# A nanobody against cysteine dioxygenase

The target is cysteine dioxygenase from Bacillaceae.

Target sequence: MDLLERIKTQFNHKHNLSLSELQEEMESLALSLEDVSPYITEPNGLPYGRNVIFQSDVIEVLVLCFPAQSKTAIHDHGQSIGCGKVISGELTETSYKLKEEEAPEKFKEAKVAERNSFLIPEQHIHTMANNTEEKLITFHVYSPPLSGVQTFASLFAAEKINRFA

Starting nanobody, numbered sequentially along the chain: QVQLVESGGGLAQAGGSLRLSCAASGRTFSFDASAWFRQPPGKEREFVAAGVWNSGKTYYADSVKGRFTISRDNAKNTVYLQMNSLKPEDTAVYYCAAESLNLRRGPSASEYWGQGTQVTVSS

A model of the two together, with the target as the first chain:
């Protein structure tokens, strides 16, 4: 069955899902690399590939492709919540809180292994990074569709010092 | 390609002043944020100061607050670090960094770093 039809069927009429419900629905897709591979795109204007594969009034679904050592900026997700899954590779996710409304401060860093999911609660601010030498492929569902996303400068975070070396 | 080049380093006496400059070469565009870092002898690099240019907010390490000032000249695309009341512990290689943020195609950032300039403060 076509992945896009599975997504459409799975999420049809499912408004106002909670974070745990969103995760449960995503996991019910039982995604494999074979399912996702037709939708993987290489970077084009970003340091990583970003393909919005499905969008409705309820959800937005993306496939991301991170070459070795690539990452996102520090960003939020507007008013949306989300759930992601590592399809292949290893994700390093760093989570932040804002000091003085604009200064991100790291409070958590986690490695998310292949086949595991991770949650994006309300107001979540993070980076996604591939700190390995192999491609990282991730699948994401956001509810509602992403809007009002902001990015944040990282230069004044204390943890940035070690990246210099 | 964009390159950052620091200048204005050198030898100073304790209590003196220096002004560091960081100029961008190559492609000319505004950065969203700029920062100064330093690496004292035998120590890891540490944060000194940063500016977020859209909001005009600046941030300083506690060790330099009230003595150092970061600023930007938009017309020259140049960032400055005014260092006053210098102390021997300010001796370090100072690095300029800048960041361009992009959201239109997804959240991404480009970071740019200079090669560093030596500042030495004697007693």
């Amino acid at each position: 069955m076509d992945l896009l039809e599975r997504i459409k069927t799975q999420f049809n009429h499912k408004h106002n899902l909670s974070l745990s419900e969103l995760q449960e629905e995503m996991e019910s897709l039982a995604l494999s690399l074979e399912d996702v591979s037709p939708y993987i795109t290489e970077p084009n204007g970003l340091p990583y590939g970003r393909n919005v594969i499905f969008q409705s009034d309820v959800i937005e679904v993306l496939v991301l492709c991170f070459p070795a050592q690539s990452k996102t900026a520090i960003h939020d997700h507007g008013q949306s919540i989300g759930c992601g899954k590592v399809i292949s590779g290893e994700l390093t996710e760093t989570s932040y809180k804002l000091k003085e409304e604009e200064a991100p401060e790291k409070f958590k860093e986690a490695k998310v292994a292949e086949r595991n999911s991770f949650l994006i609660p309300e107001q979540h601010i993070h980076t996604m990074a591939n700190n390995t030498e192999e491609k990282l492929i991730t699948f994401h569902v956001y509810s509602p569709p992403l809007s009002g996303v902001q990015t944040f400068a990282s230069l004044f975070a204390a943890e940035k010092i070690n990246r210099f070396a | 390609q964009v390159q950052l080049v620091e200048s204005g380093g050198g030898l100073a006496q304790a209590g003196g002043s220096l002004r560091l400059s960081c100029a961008a070469s190559g492609r000319t565009f505004s950065f969203d944020a700029s920062a100064w870092f330093r690496q004292p002898p035998g120590k890891e690099r540490e944060f000194v100061a940063a500016g977020v240019w859209n909001s005009g907010k600046t941030y300083y390490a506690d060790s330099v607050k009230g003595r150092f000032t970061i600023s930007r000249d938009n017309a020259k695309n140049t960032v400055y670090l005014q260092m006053n009341s210098l102390k021997p512990e300010d001796t370090a290689v100072y690095y300029c960094a800048a960041e361009s943020l992009n959201l239109r195609r997804g959240p991404s950032a480009s970071e740019y770093w200079g090669q560093g300039t030596q500042v030495t403060v004697s007693s």

All structures and outcomes here are computed predictions, and none has been checked by experiment.

## CDR3 and the strand leading into it

Q: The starting design is the current lead. Its CDR3 residue A109 rests against target A73. What does A109L do?

A: The mutant ranks far worse, and the model cannot place it on the target with confidence. A likely explanation is that this spot has room for alanine's methyl group but not for leucine.

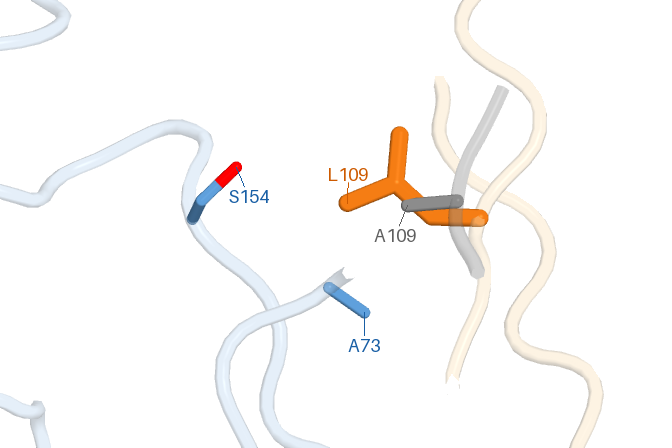
Binder mutation A109L beside target A73 and S154, with the old side chain gray, the new one orange and target residues blue. Here and below, any dashes link polar atoms that lie close in one sampled model; the text follows the consensus of the predictions, so the two can differ.

Q: Binder L101, in CDR3, lies across target T151, F152 and A153. How does L101P fare?

A: It is predicted to be severely damaging, and no reliable binding arrangement emerges. Proline removes leucine's hydrophobic reach and restricts the backbone, and either could unseat the loop.

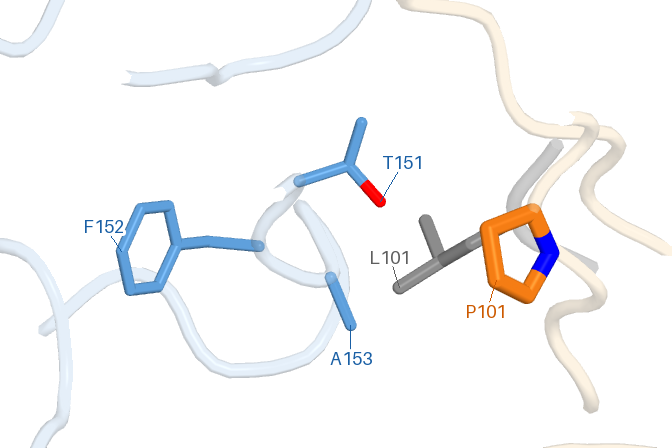
L101P with target T151, F152 and A153.

Q: Binder P107, also in CDR3, touches target H75, while its backbone hydrogen-bonds to target Y48 and A73. What happens when both it and L101 become isoleucine, in L101I/P107I?

A: The pair ranks worse. I107 keeps the backbone bonds and touches H75 and A73. I101 meets target A73 and T151 but gives up F152 and A153, and binder L103 loses target V149 and T151. The branched side chains may rearrange the loop, though their effects cannot be separated.

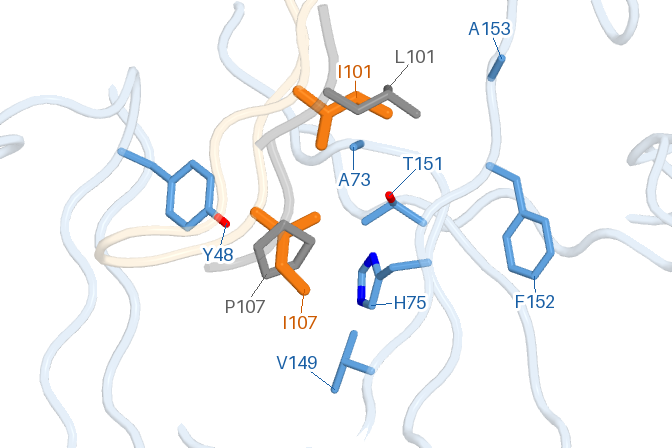
L101I/P107I with target Y48, A73, H75, V149, T151, F152 and A153.

Q: At the base of CDR3, binder A97 contacts target L155. What is the effect of A97T?

A: The mutation is predicted to be tolerated, with about the same rank, and the lead keeps alanine. T97 only grazes L155, and binder E111 loses its hydrogen bond to target S154. Neither contact seems decisive.

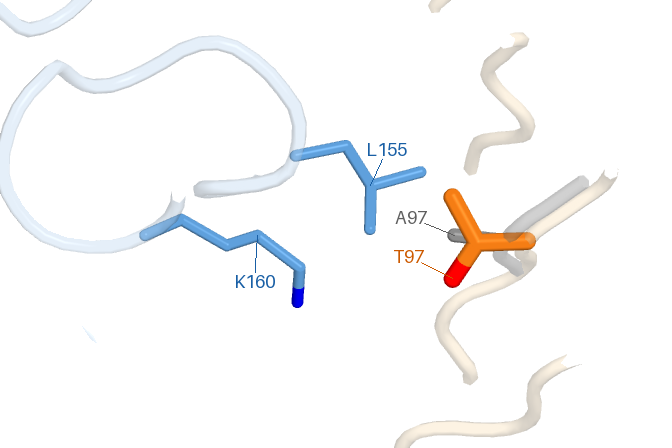
A97T with target L155 and K160.

## CDR3 between target L46 and T151

Q: Binder L103 leans on target V149 and T151, and binder S108 on target P47. How does L103T/S108A compare with the lead?

A: It ranks better and becomes the current lead, so both mutations carry forward. T103 keeps leucine's partners and adds a hydrogen bond to T151, while A108 still sits against P47. Threonine offers a methyl and a hydroxyl, a plausible match for neighboring valine and threonine, and alanine may suit the nonpolar proline ring. Neither mutation is tested alone, so the credit belongs to the pair.

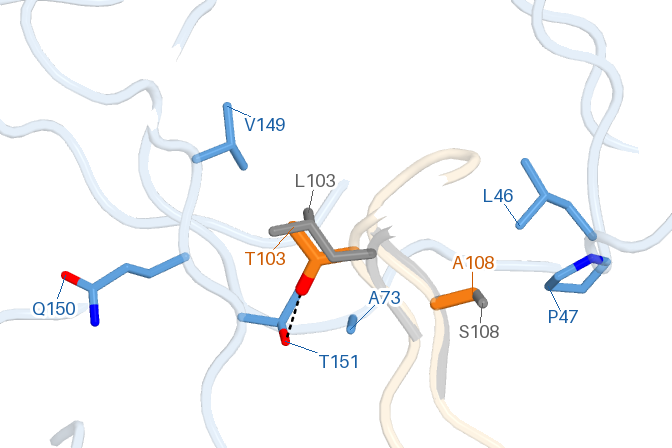
L103T/S108A with target L46, P47, A73, V149, Q150 and T151.

Q: The binder's new A108 sits against target P47. What follows from A108P?

A: The mutant ranks much worse, with no trustworthy placement on the target. Both serine and alanine fit here, so the trouble may be proline's rigid ring, which would directly follow binder P107 and could distort the loop.

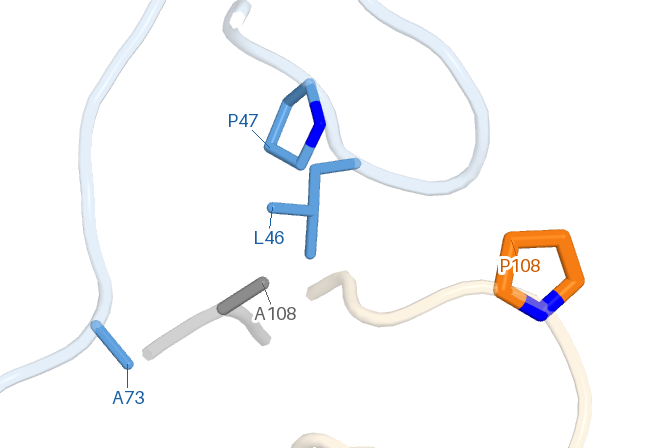
A108P overlaid on the current lead's pose, with target L46, P47 and A73.

Q: Binder N102 brushes target G45, L46 and T151, and T103 touches V149 and hydrogen-bonds to T151. What does N102Y/T103P do?

A: This combination is predicted to be damaging. Neither new residue keeps a persistent contact with the target, and binder R105 comes away from target L46. Proline lacks the hydroxyl of threonine, and tyrosine is much bulkier than asparagine. Either mutation could be pulling this stretch off the surface.

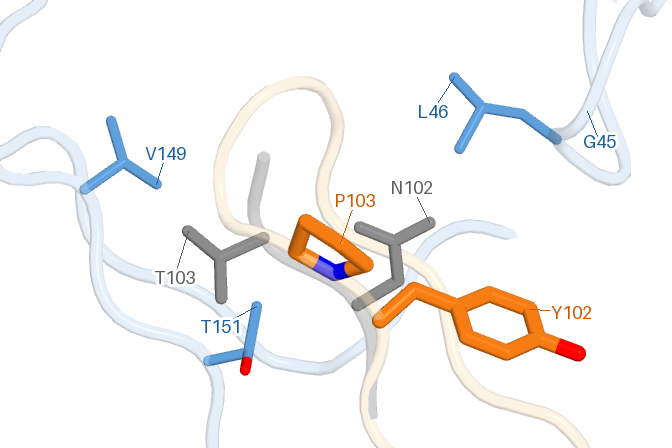
N102Y/T103P with target G45, L46, V149 and T151.

Q: The long side chain of binder R105 lies against target L46. How does R105W rank?

A: It ranks about level with the lead, which keeps arginine. W105 makes only glancing contact with target L46 and R50. The positive charge appears dispensable, and the aromatic ring finds no snug site that would make it an improvement.

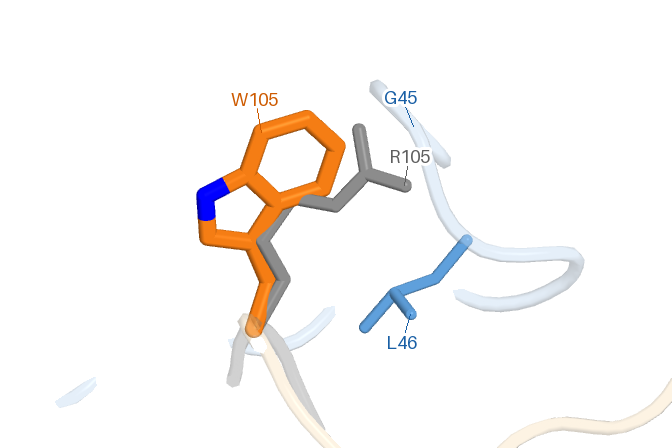
R105W with target G45 and L46.

Q: Binder G106 skims target L46, Y48 and R50, next to P107 with its H75 contact and backbone bonds. What comes of G106S/P107V?

A: The mutant ranks worse. S106 contacts L46, and V107 adds target T151 to proline's partners. However, binder T103 loses V149 and its hydrogen bond to T151, and R105 loses L46. Glycine and proline have unusual backbone preferences, so replacing them may reshape the loop, but this pair does not show which matters more.

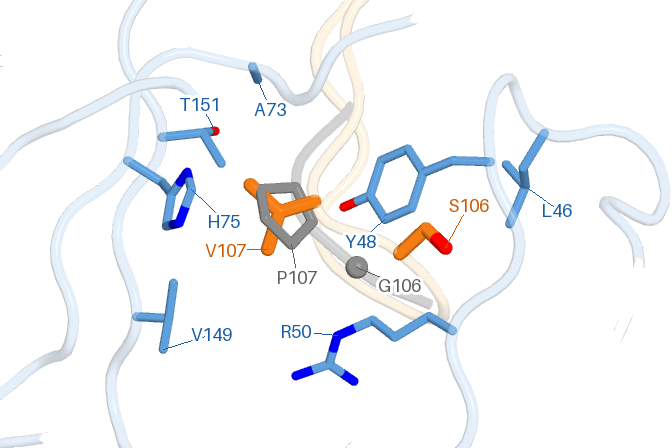
G106S/P107V with target L46, Y48, R50, A73, H75, V149 and T151.

Q: Binder G106 has no side chain and only light contact with target L46, Y48 and R50. What does G106L do on its own?

A: The prediction is that it is strongly damaging. Leucine does settle against L46 and R50, but T103 again loses V149 and the T151 hydrogen bond, and R105 leaves L46. The loop probably needs glycine's small size or backbone freedom to seat these neighbors.

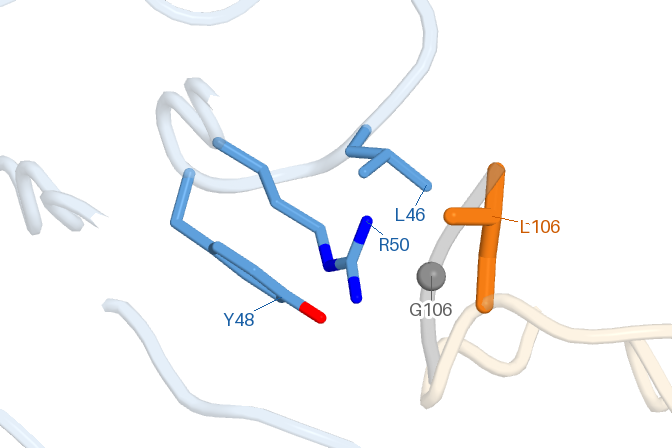
G106L with target L46, Y48 and R50.

Q: Binder P107 presents a compact ring to target H75 and holds Y48 and A73 through its backbone. How does P107W fare?

A: It ranks worse. Tryptophan preserves the backbone bonds and reaches target T72, H75, H77, Y142, L146 and V149. Yet T103 loses V149 and the T151 hydrogen bond, and R105 loses L46. The larger ring seems to make its contacts at the expense of the surrounding loop's fit.

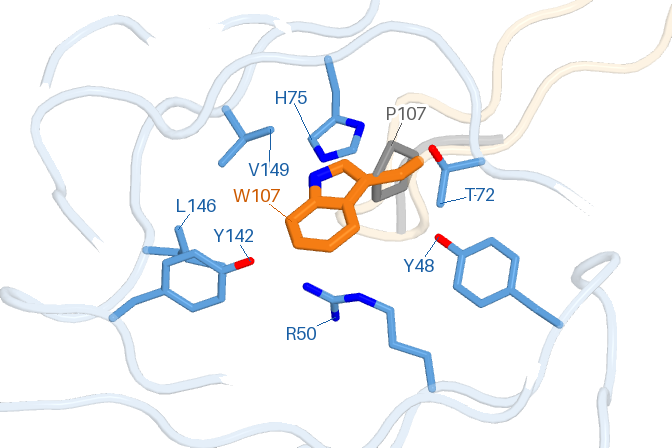
P107W with target Y48, R50, T72, H75, Y142, L146 and V149.

Q: In CDR1, binder A35 touches target L155, while P107 in CDR3 touches target H75. What is the result of A35V/P107G?

A: Together they rank far worse. V35 still meets L155, and G107 keeps the backbone bonds to target Y48 and A73. The H75 contact disappears, along with T103's V149 contact and T151 hydrogen bond. Since small and large replacements at 107 both accompany losses at 103, proline's shape may be what organizes the loop. Crowding by V35 could also contribute.

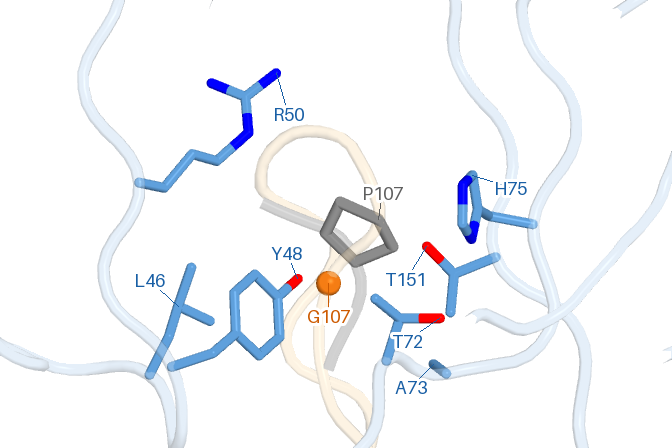
P107G with target L46, Y48, R50, T72, A73, H75 and T151.

Q: Among the target residues that binder G106 lightly touches is the positively charged R50. What does G106D do?

A: It is predicted to be highly damaging. D106 forms a salt bridge with R50 and contacts target L46, but T103 and R105 suffer the same losses as with serine or leucine here. Polar, hydrophobic and charged side chains all show this pattern, which suggests that having a side chain at all is the problem.

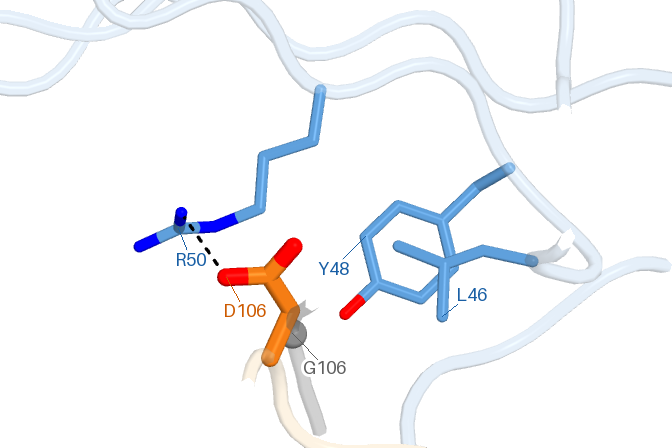
G106D with target L46, Y48 and R50.

## Around the target's S154–A157 helix

Q: In CDR2, binder K57 makes faint contact with target E101 and E102, near the helix. How does K57R compare?

A: The swap is predicted to be tolerated, with no real change in rank, and lysine stays. R57 is just as loosely associated, now with target E100 and E101. Both residues offer a positive charge to this acidic patch, which may be why they are interchangeable.

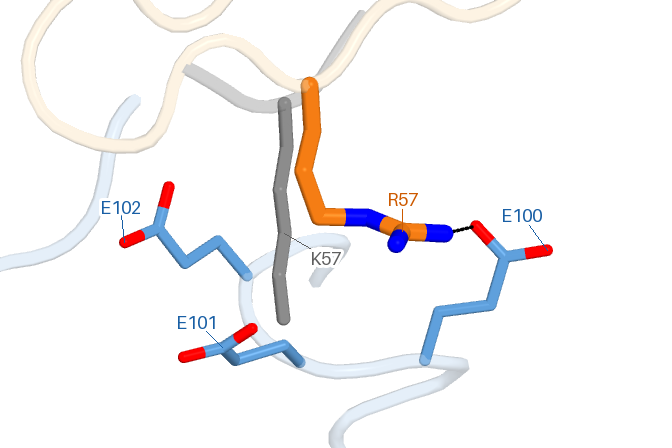
K57R with target E100, E101 and E102.

Q: Binder E99, in CDR3, lies along target A153, S154 and L155 and hydrogen-bonds to S154, including its backbone. L101 covers target T151 to A153. What happens with E99R/L101P?

A: The mutant ranks far worse, and its position on the target is uncertain. Glutamate suits the start of a helix, where backbone NH groups need acceptors, and arginine would be a poor substitute. But L101P alone was already severely damaging in the starting design, so the cost of E99R remains unknown.

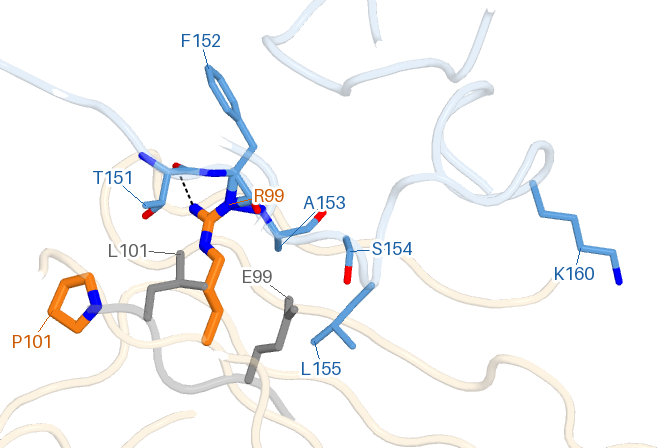
E99R/L101P with target T151, F152, A153, S154, L155 and K160.

Q: Binder Y59, in CDR2, rests against target A103 and F156. What does Y59K do?

A: It is predicted to be advantageous and joins L103T/S108A in the current lead. K59 gives up A103, stays against F156 and adds a hydrogen bond to the F156 backbone. Binder K57 now contacts F156 too. Lysine's carbon chain can probably do some of tyrosine's packing, while its amine reaches a backbone carbonyl near the end of the helix.

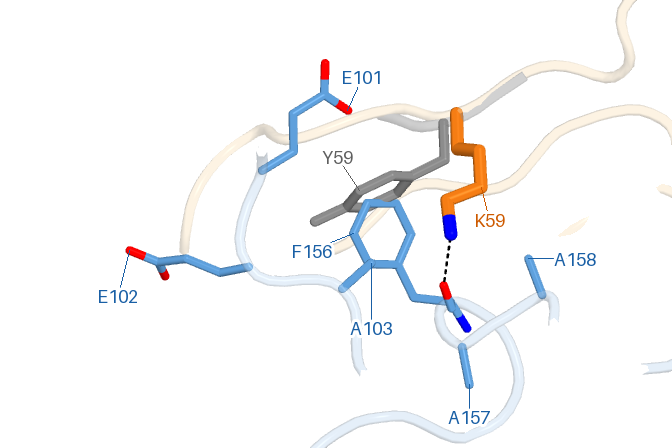
Y59K with target E101, E102, A103, F156, A157 and A158.

Q: Binder G51, in CDR2, only just meets target F156, and P107 contacts target H75, Y48 and A73. How does G51Y/P107M fare?

A: It ranks much worse, so the lead is unchanged. Y51 gets no firmer hold on F156. M107 keeps proline's contacts and adds target V149, and binder E111 regains a hydrogen bond to target S154. However, K59 loses its bond to F156, and T103 loses V149 and its bond to T151. Tyrosine may disturb CDR2 while methionine disturbs CDR3, but their shares are unresolved.

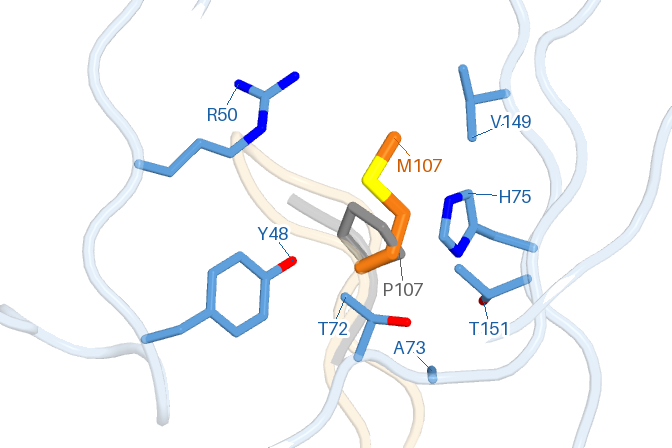
P107M with target Y48, R50, T72, A73, H75, V149 and T151.

## What the target wants from a binder

The best design overall is Y59K/L103T/S108A. It ranks far better than the starting nanobody, and its interface is predicted with confidence.

Final sequence: QVQLVESGGGLAQAGGSLRLSCAASGRTFSFDASAWFRQPPGKEREFVAAGVWNSGKTKYADSVKGRFTISRDNAKNTVYLQMNSLKPEDTAVYYCAAESLNTRRGPAASEYWGQGTQVTVSS

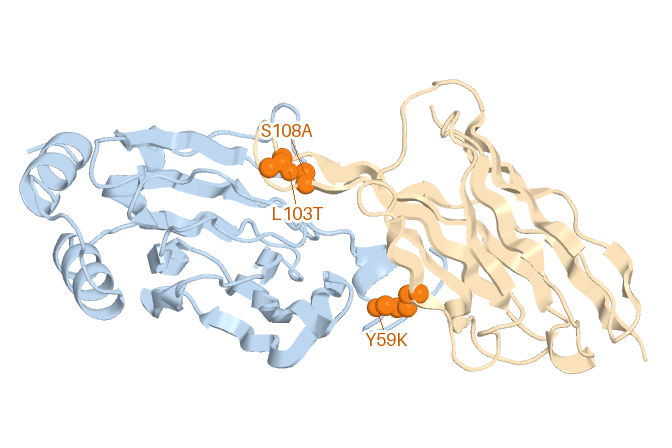
The whole final complex, with the target pale blue, the binder pale orange and the side chains that differ from the start as orange spheres.

The predictions favor a largely nonpolar surface around the target's short helix. Binder A35, F37 and A97 surround target L155, while A50, V52, K57 and K59 meet target F156. At position 59, lysine is preferred to tyrosine, apparently because it both packs and hydrogen-bonds. Binder E99 supplies hydrogen-bond acceptors at target S154 and L155. Framework F37 and F47 cover target I161, and R45 and W113 cover target F164, although these framework positions are never varied.

In CDR3, the predictions favor leucine at 101 across target T151 to A153, and threonine at 103 against V149 and T151, paired with alanine at 108 against P47. They also favor glycine at 106, proline at 107 beside target H75 with its backbone bonded to Y48 and A73, and a small residue at 109. Positions 57, 97 and 105 accept the substitutions tried, without gain.

The changes to avoid, by these predictions, are proline at 101 or 108, leucine-sized bulk at 109, and replacement of G106 or P107. On this target, even a new salt bridge or a broad aromatic contact can come with a worse rank when neighboring CDR3 residues lose their hold.